# Shaping a nanobody against a GntR-type helix-turn-helix protein

Our target is an HTH gntR-type domain-containing protein from unclassified Acidobacteriota, possibly just one domain of it: MAPQPSIEPSHLQRRIRGEFNEMPGLCLTFGQAQRLWGLDREACARTLNDLMAEGFLRRTPGGVYLRSDRRYRATVA

Our starting binder is a nanobody of 118 residues: EVQLVESGGGLVQPGGSLRLSCTASGMENRLNRMGWYRQAPGNQRELAATINHFGITNYADSVKGRFTISRDKNTVYLQMNSLKPEDTAVYYCHLLLLLSSNGLRDYWGQGTQVTVSS

The predicted pose of the binder on its target:
Amino acid sequence: MAPQPSIEPSHLQRRIRGEFNEMPGLCLTFGQAQRLWGLDREACARTLNDLMAEGFLRRTPGGVYLRSDRRYRATVA
Amino acid sequence: EVQLVESGGGLVQPGGSLRLSCTASGMENRLNRMGWYRQAPGNQRELAATINHFGITNYADSVKGRFTISRDKNTVYLQMNSLKPEDTAVYYCHLLLLLSSNGLRDYWGQGTQVTVSS
Repeated sequence: MAPQPSIEPSHLQRRIRGEFNEMPGLCLTFGQAQRLWGLDREACARTLNDLMAEGFLRRTPGGVYLRSDRRYRATVA
Repeated sequence: EVQLVESGGGLVQPGGSLRLSCTASGMENRLNRMGWYRQAPGNQRELAATINHFGITNYADSVKGRFTISRDKNTVYLQMNSLKPEDTAVYYCHLLLLLSSNGLRDYWGQGTQVTVSS
């Protein structure tokens, strides 16, 4: 049984934000995110929930995660 | 087109070391996870080690502490130390690649034999 990844949450969030920003239209189901990011279920859920709570991602009724709106990022200036 | 080129297998004595490499071409700048699965005769193919584009690694319990996976862009390396006869298997490079529109696709190398024997 492999140990959980040791990458720090803030570093992981920056990398994930970068992926969505560099790939307009990127959308992932929970399972796709889990496999790609190599996270166990709880860590993946926490990561996605945090990014949604911050307004960066949104989840469609079909269970797909994607970037909310680029105007959200513009307010950080 | 995606291609995987593997190298580095061979015959080694118990306690020895080998280094496998796998280079992926045709990935562009897509999200991915790479690594090795292994298959001994009569067994199912099983995960040995993986590394994604963040550098997050996962190891099978049976190799933890002895194998180290690392990557340099499109090439991944598996350093296998303290090899045991139980590590004898064909090692397959695996690429999990996110296609821009529709999901994940798996690609497999041809496999390289690792034999650990006195």

Every structure and outcome here comes from computation rather than experiment. Residues are numbered sequentially along each chain, not by an antibody scheme.

The site spans two helical stretches of the target, around R15 and R35, and the loops beside them. The binder's CDR1 lies against target E19, R35 and L36. CDR2 sets F54 among target L12, R15, I16, E19 and W37, while CDR3 reaches target L28, Q32, R35 and L36. We compare each design with the parent, the best design up to that point.

## 1. L31F+L96E

Think of L31F+L96E as a predicted downgrade to binding. In the parent, binder L31 in CDR1 rests on target E19 and L36, and L96 in CDR3 leans on target R35. The variant has no reliable pose. Glutamate beside arginine sounds attractive, but it sacrifices a nonpolar surface, and phenylalanine may crowd its neighbours. We cannot separate the two effects.

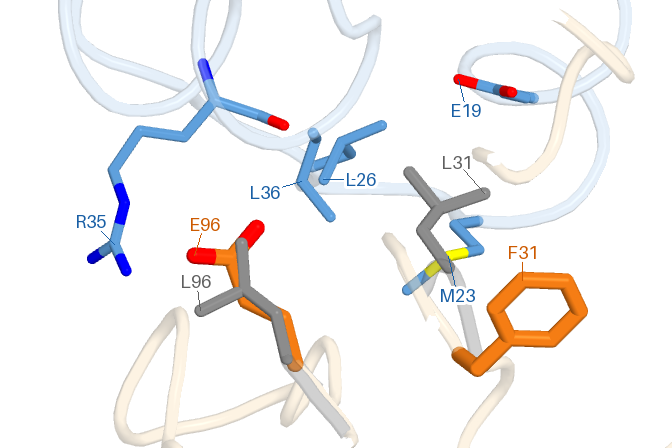
L31F+L96E laid onto the parent's pose near target E19, R35 and L36, with old side chains gray, new ones orange and target residues blue. These views use one predicted model apiece and draw its polar contacts as dashes; the description keeps to bonds found in a majority of the models.

## 2. G103L

So, G103L versus the parent: the variant is predicted to bind tighter. Neither residue at this CDR3 position keeps a steady contact with the target. Elsewhere, the backbone of binder F54 gains a hydrogen bond to target R15, and binder L98 settles against target M23. Replacing a flexible glycine may steady the loop. G103L carries forward.

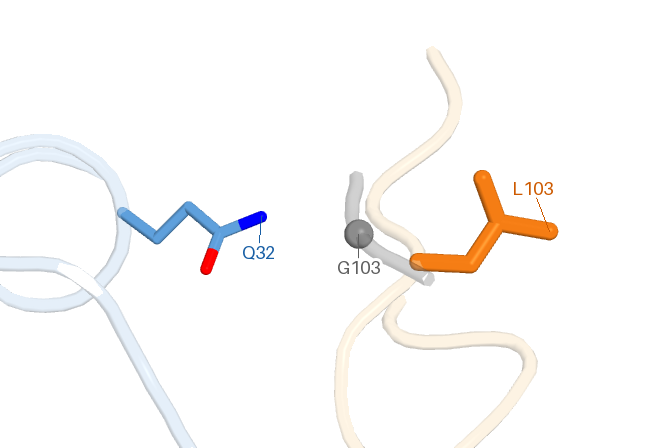
G103L near target Q32.

## 3. N102Q+L104I

With N102Q+L104I, the binder is expected to bind much less tightly. In the parent's CDR3, N102 lies against target C27 and hydrogen-bonds through its backbone to target Q32, which L104 also touches. Both mutations look conservative, yet no convincing complex emerges. Isoleucine branches closer to the backbone and may fit poorly, though neither mutation is isolated.

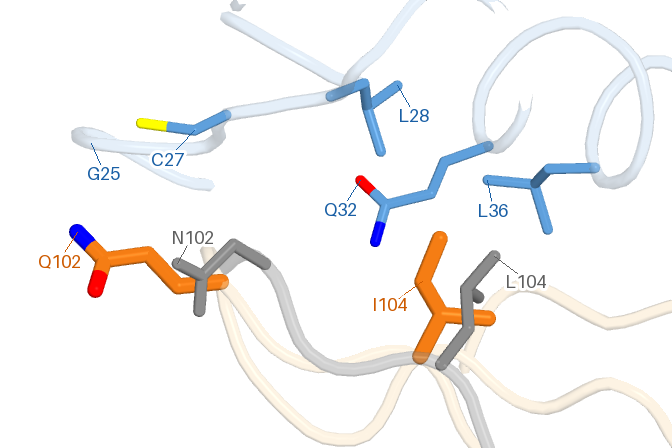
N102Q+L104I near target C27, Q32 and L36.

## 4. N52Q+H94L

The N52Q+H94L change sharply hurts predicted binding. Binder N52 in CDR2 hydrogen-bonds to the backbone of target L36 and W37, whereas H94 in CDR3 only grazes target R35. The variant finds no dependable pose. Such hydrogen bonds need precise reach, so the longer glutamine is a plausible culprit, but H94L may contribute.

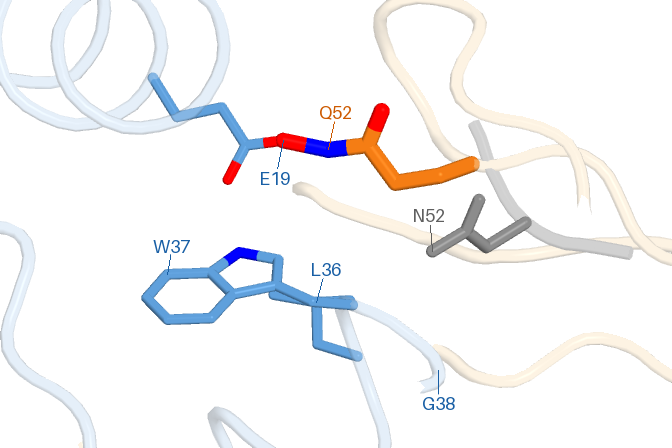
N52Q beside target L36, W37 and G38.

## 5. H53S

Variant H53S behaves as a compromised binder in the model. Binder H53 in CDR2 brushes target R15 and E19, while serine brushes only R15. The backbone of neighbouring F54 also loses its hydrogen bond to that arginine. Despite its light contact, histidine may help position the loop.

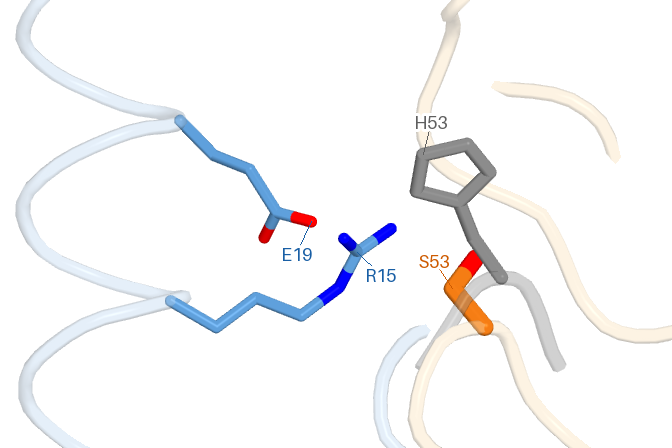
H53S near target R15 and E19.

## 6. R33E+H53D

Think of R33E+H53D as a large predicted downgrade. Binder R33 in CDR1 sits near the positive charge of target R35, so reversing its charge looks sensible. But R33 also hydrogen-bonds to that residue's backbone, and glutamate cannot donate such a bond. Aspartate at binder 53, meanwhile, could be repelled by target E19. With no credible pose, both explanations remain inferences.

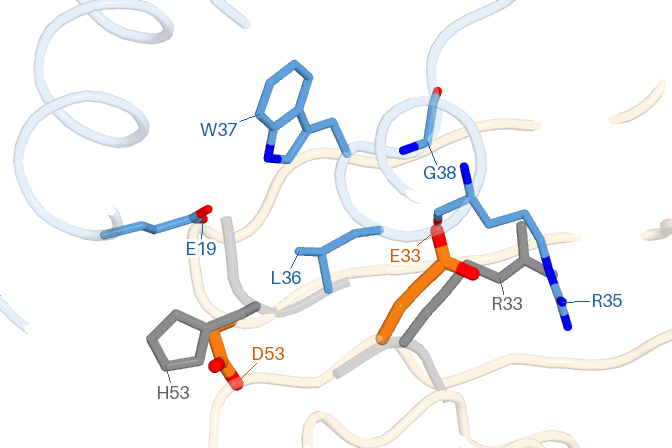
R33E+H53D near target E19 and R35.

## 7. G55A+S101Y

So, G55A+S101Y versus the parent: they are predicted to bind about the same. Binder position 55 in CDR2 has no lasting target contact either way. In CDR3, tyrosine preserves S101's contact with target G25 and its backbone-to-backbone hydrogen bond with C27, and adds packing on L26. That extra surface brings the pair no clear gain, so the parent stays.

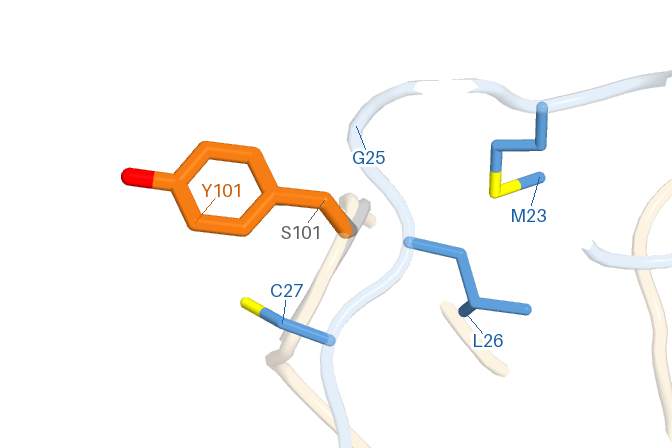
S101Y beside target G25, L26 and C27.

## 8. N102Y

With N102Y, the binder is expected to bind about as tightly. Tyrosine only skims target C27, and the backbone hydrogen bond that N102 makes to target Q32 is gone. Binder S101, however, picks up contact with target M23. The loop seems able to trade one contact for another, and we keep the parent.

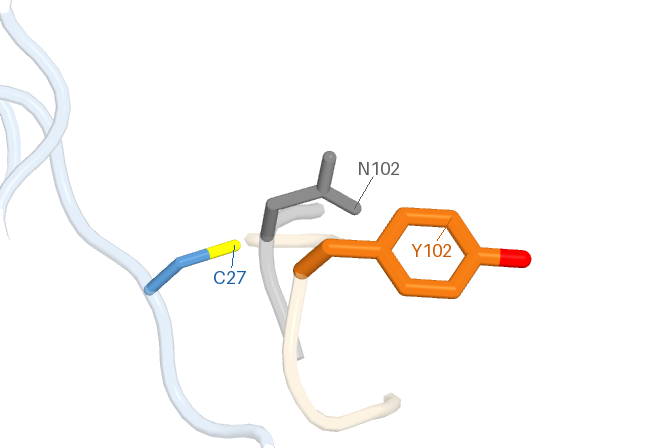
N102Y beside target C27.

## 9. N52L+I56T

The N52L+I56T change badly hurts predicted binding, and the pose shifts. Leucine at binder 52 touches target W37 but cannot replace asparagine's hydrogen bonds to the target backbone. Threonine at binder 56, also in CDR2, swaps packing on target I7 for a hydrogen bond to R15.

In CDR3, L104 gains contact with target L36 while N102 comes off target C27. The likely lesson is that the new contacts cannot replace the original CDR2 anchoring.

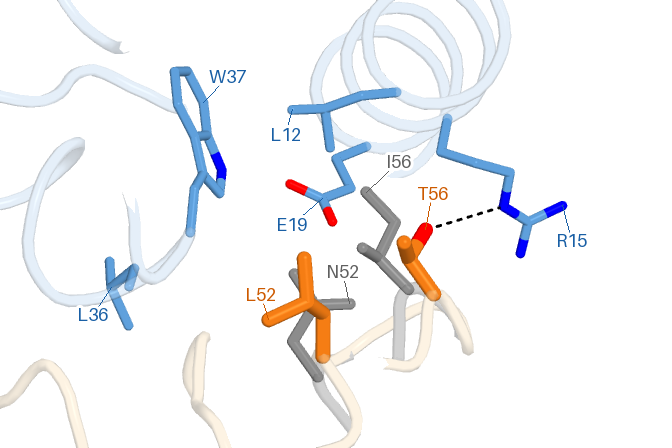
N52L+I56T near target R15, L36 and W37, with the old binder laid onto the new pose.

## 10. L104Y

Variant L104Y is modelled as a severely compromised binder. The parent's L104 rests on target Q32, and tyrosine here is enough to leave the complex without a reliable pose. This spot against the target helix probably suits a compact aliphatic side chain better than a long, rigid ring.

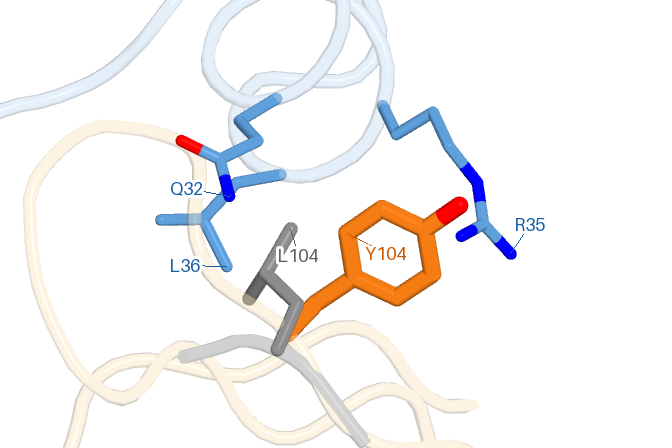
L104Y laid onto the parent's pose near target Q32, R35 and L36.

## 11. N32L

Think of N32L as a major downgrade to predicted binding. Binder N32 in CDR1 makes only glancing contact with target L36, yet leucine yields no convincing complex. The contacts don't explain a loss this large. Perhaps the polar amide supports the loop's own shape.

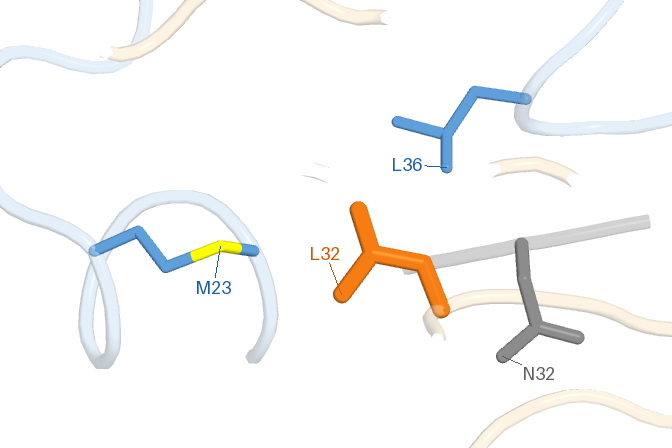
N32L near target M23 and L36.

## 12. H94N

So, H94N versus the parent: their predicted binding is about equal. Binder position 94 gives up its faint touch on target R35, and binder R33 loses its hydrogen bond to that residue's backbone. Neither appears essential in this setting, and the parent stays.

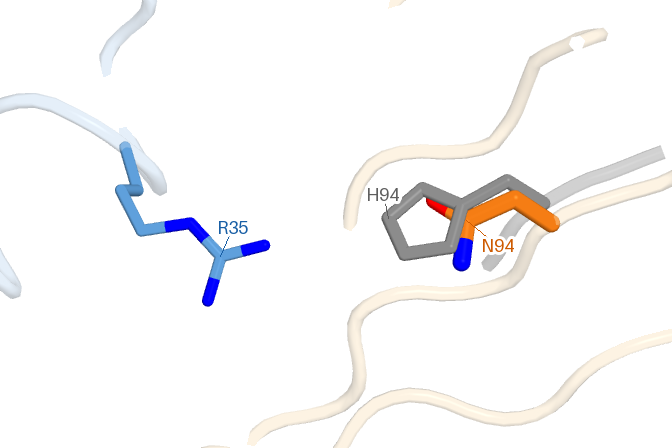
H94N near target R35.

## 13. I56L+L96V

With I56L+L96V, the binder is expected to bind far more tightly. Leucine at binder 56 keeps the contact with target I7 and also reaches L39, a good match of nonpolar surfaces. The smaller valine at binder 96 largely withdraws from target R35.

Around them, binder R33 now packs against target L36 and G38, and binder L104 against target R35. Binder F54 loses its backbone hydrogen bond to target R15, so that bond is evidently dispensable. Leucine may fit better while valine makes room, but the credit belongs to the pair. Both carry forward, joining G103L.

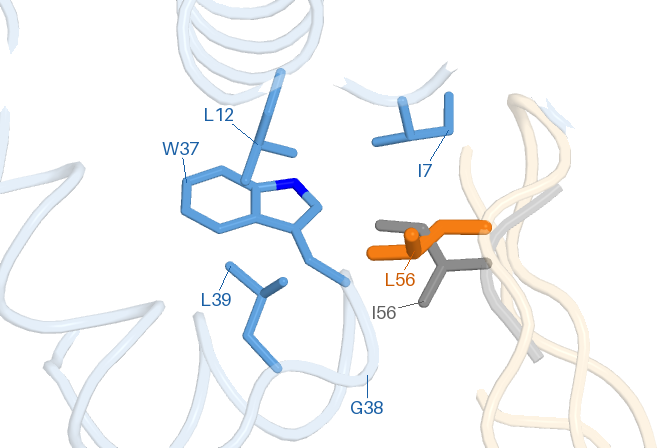
I56L among target I7, L12, W37 and L39.

## 14. L104W+D106S

The L104W+D106S change greatly hurts predicted binding. In the parent's CDR3, L104 now covers target Q32, R35 and L36, and D106 forms a salt bridge with R35. The variant has no dependable pose. Tryptophan probably overcrowds the spot, echoing tyrosine, while serine removes the complementary charge.

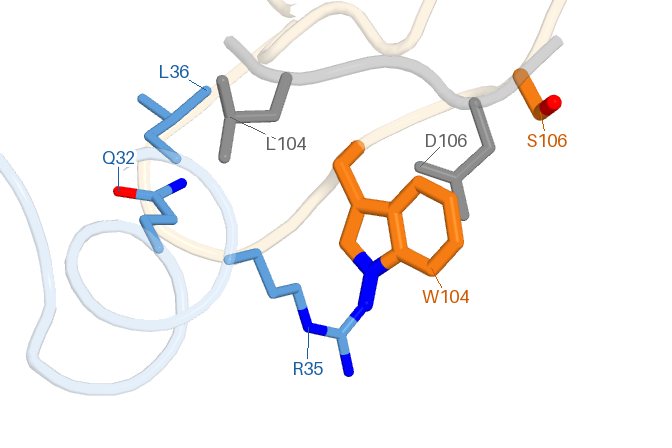
L104W+D106S near target Q32, R35 and L36.

## 15. L56I+S101F

Variant L56I+S101F behaves as a weaker binder in the prediction. Isoleucine at binder 56 leaves target I7 and L39 and merely brushes L12 and W37. Phenylalanine at binder 101 keeps the backbone bond to target C27 and spreads over M23, G25 and L26, while binder F54 gains target I16.

Since the earlier design with an aromatic at 101 was neutral, suspicion falls on losing L56, though this pair cannot prove it.

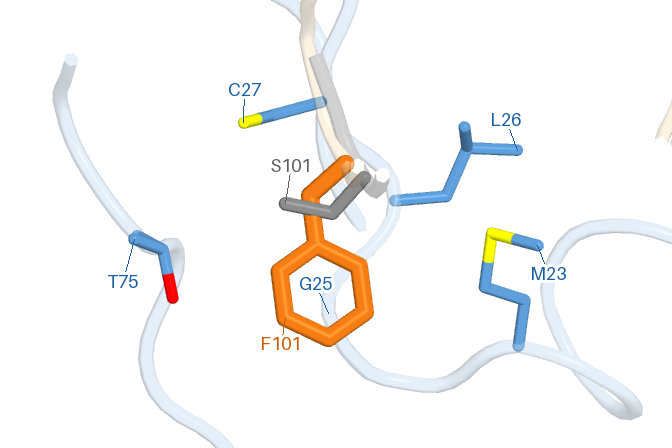
S101F beside target M23, G25, L26 and C27.

## 16. N102M

Think of N102M as neutral for predicted binding. Methionine retains the packing on target C27 and the backbone hydrogen bond to target Q32. It also reaches target V64 and pairs its backbone with that of C27. Binder S101 gives up its own backbone pairing, bonding instead through its side chain to the backbone of target G25 and C27. The rearrangement brings no clear benefit, so we keep the parent.

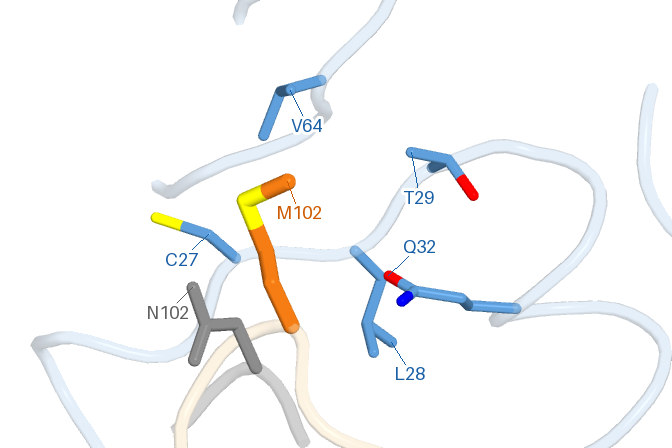
N102M near target C27, Q32 and V64.

## 17. N58Y+D106S

So, N58Y+D106S versus the parent: the variant is predicted to bind more weakly. Binder N58 in CDR2 hydrogen-bonds to the backbone of target G38, whereas tyrosine finds no stable contact. Serine at binder 106 reduces the salt bridge with target R35 to a hydrogen bond. Either loss could matter. A pose survives with D106S here, which points toward tryptophan as the larger problem in design 14.

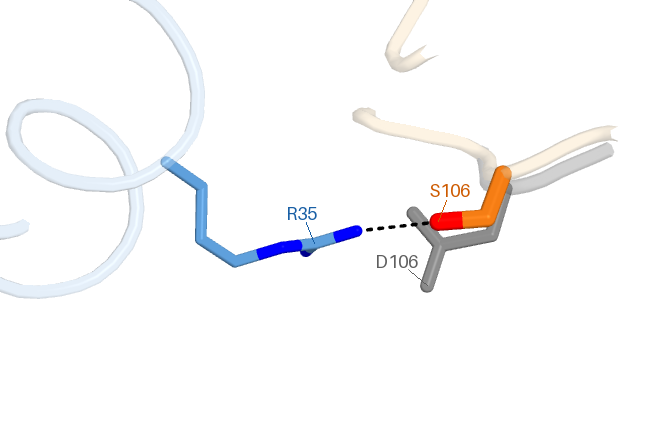
D106S beside target R35.

## 18. N32Q+F54Y

With N32Q+F54Y, the binder is expected to bind less tightly. Glutamine at binder 32 grazes target L36, just as asparagine does. Tyrosine at binder 54 keeps target L12, R15 and E19 and adds I7, and binder S101 gains target G25. These contacts don't account for the decline. The added hydroxyl may be awkward in a partly nonpolar patch, or the longer amide may disturb CDR1.

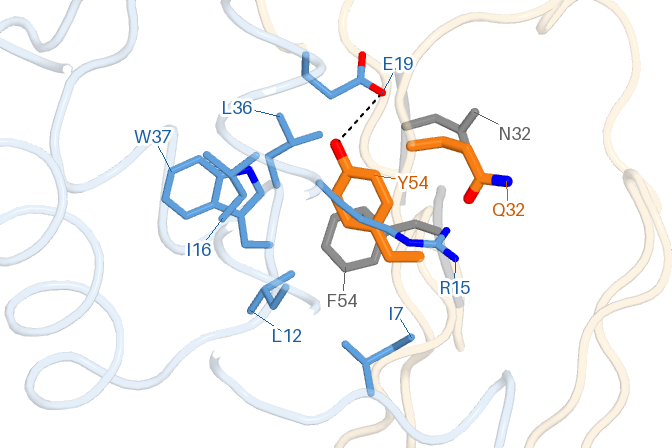
N32Q+F54Y near target I7, L12, R15, E19 and L36.

## 19. N32L+S101G

The N32L+S101G change strongly hurts predicted binding. In the parent, binder N32 lightly touches target L36, and S101 pairs backbones with target C27. The variant yields no credible pose. Glycine could still make that bond, although it may loosen the loop. Because N32L alone did similar damage in an earlier parent, we learn little about S101G.

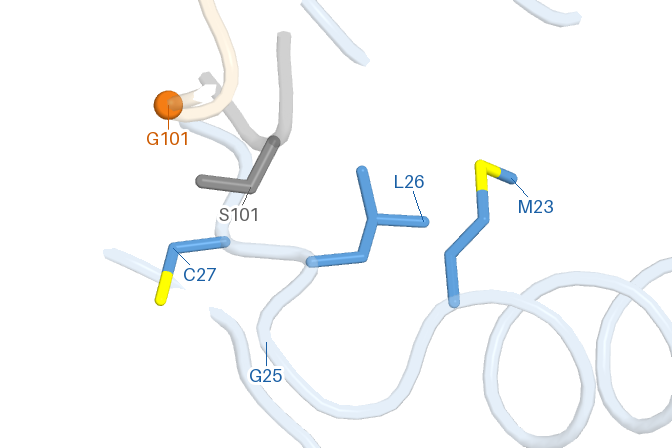
N32L+S101G, showing position 101 beside target G25, L26 and C27.

## What this target wants from a binder

The best design overall is design 13, carrying I56L+L96V+G103L. It has a confidently modelled interface and is predicted to bind far better than the start: EVQLVESGGGLVQPGGSLRLSCTASGMENRLNRMGWYRQAPGNQRELAATINHFGLTNYADSVKGRFTISRDKNTVYLQMNSLKPEDTAVYYCHLVLLLSSNLLRDYWGQGTQVTVSS

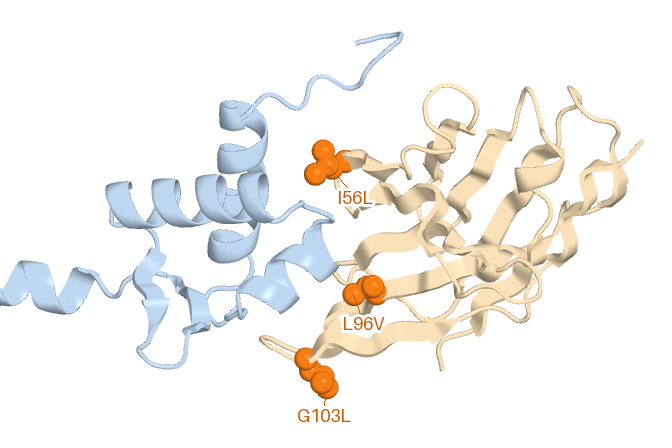
The whole final complex, with the target pale blue, the binder pale orange and the side chains that differ from the start as orange spheres.

In CDR2, the predictions favor nonpolar packing alongside short polar side chains that reach the target's backbone. Binder F54 lies on target L12, R15 and E19, and L56 on target I7 and L39. N52 and N58 hydrogen-bond to the backbone of target W37 and G38, respectively. Histidine is preferred to serine at binder 53.

In CDR1, the favored arrangement has L31 on target E19 and L36, with R33 bonding to the backbone of target R35 and packing on L36 and G38. Binder N32 is worth keeping despite its light contact.

In CDR3, the predictions favor leucine at 104 against target Q32, R35 and L36, and aspartate at 106 opposite target R35. Binder L98 covers target M23 and L26. Leucine at 103 seems to help indirectly, and valine at 96 is favored together with L56. Positions 101 and 102 hold the loop against target C27 and can accept larger side chains, without a clear gain.

The predictions argue against aromatics at binder 104 and leucine at 32. They also caution against replacing N52 or adding acids at 33, 53 or 96, although those mutations appear only in pairs. Throughout, they favor a close fit and well-placed loops over simply adding contact.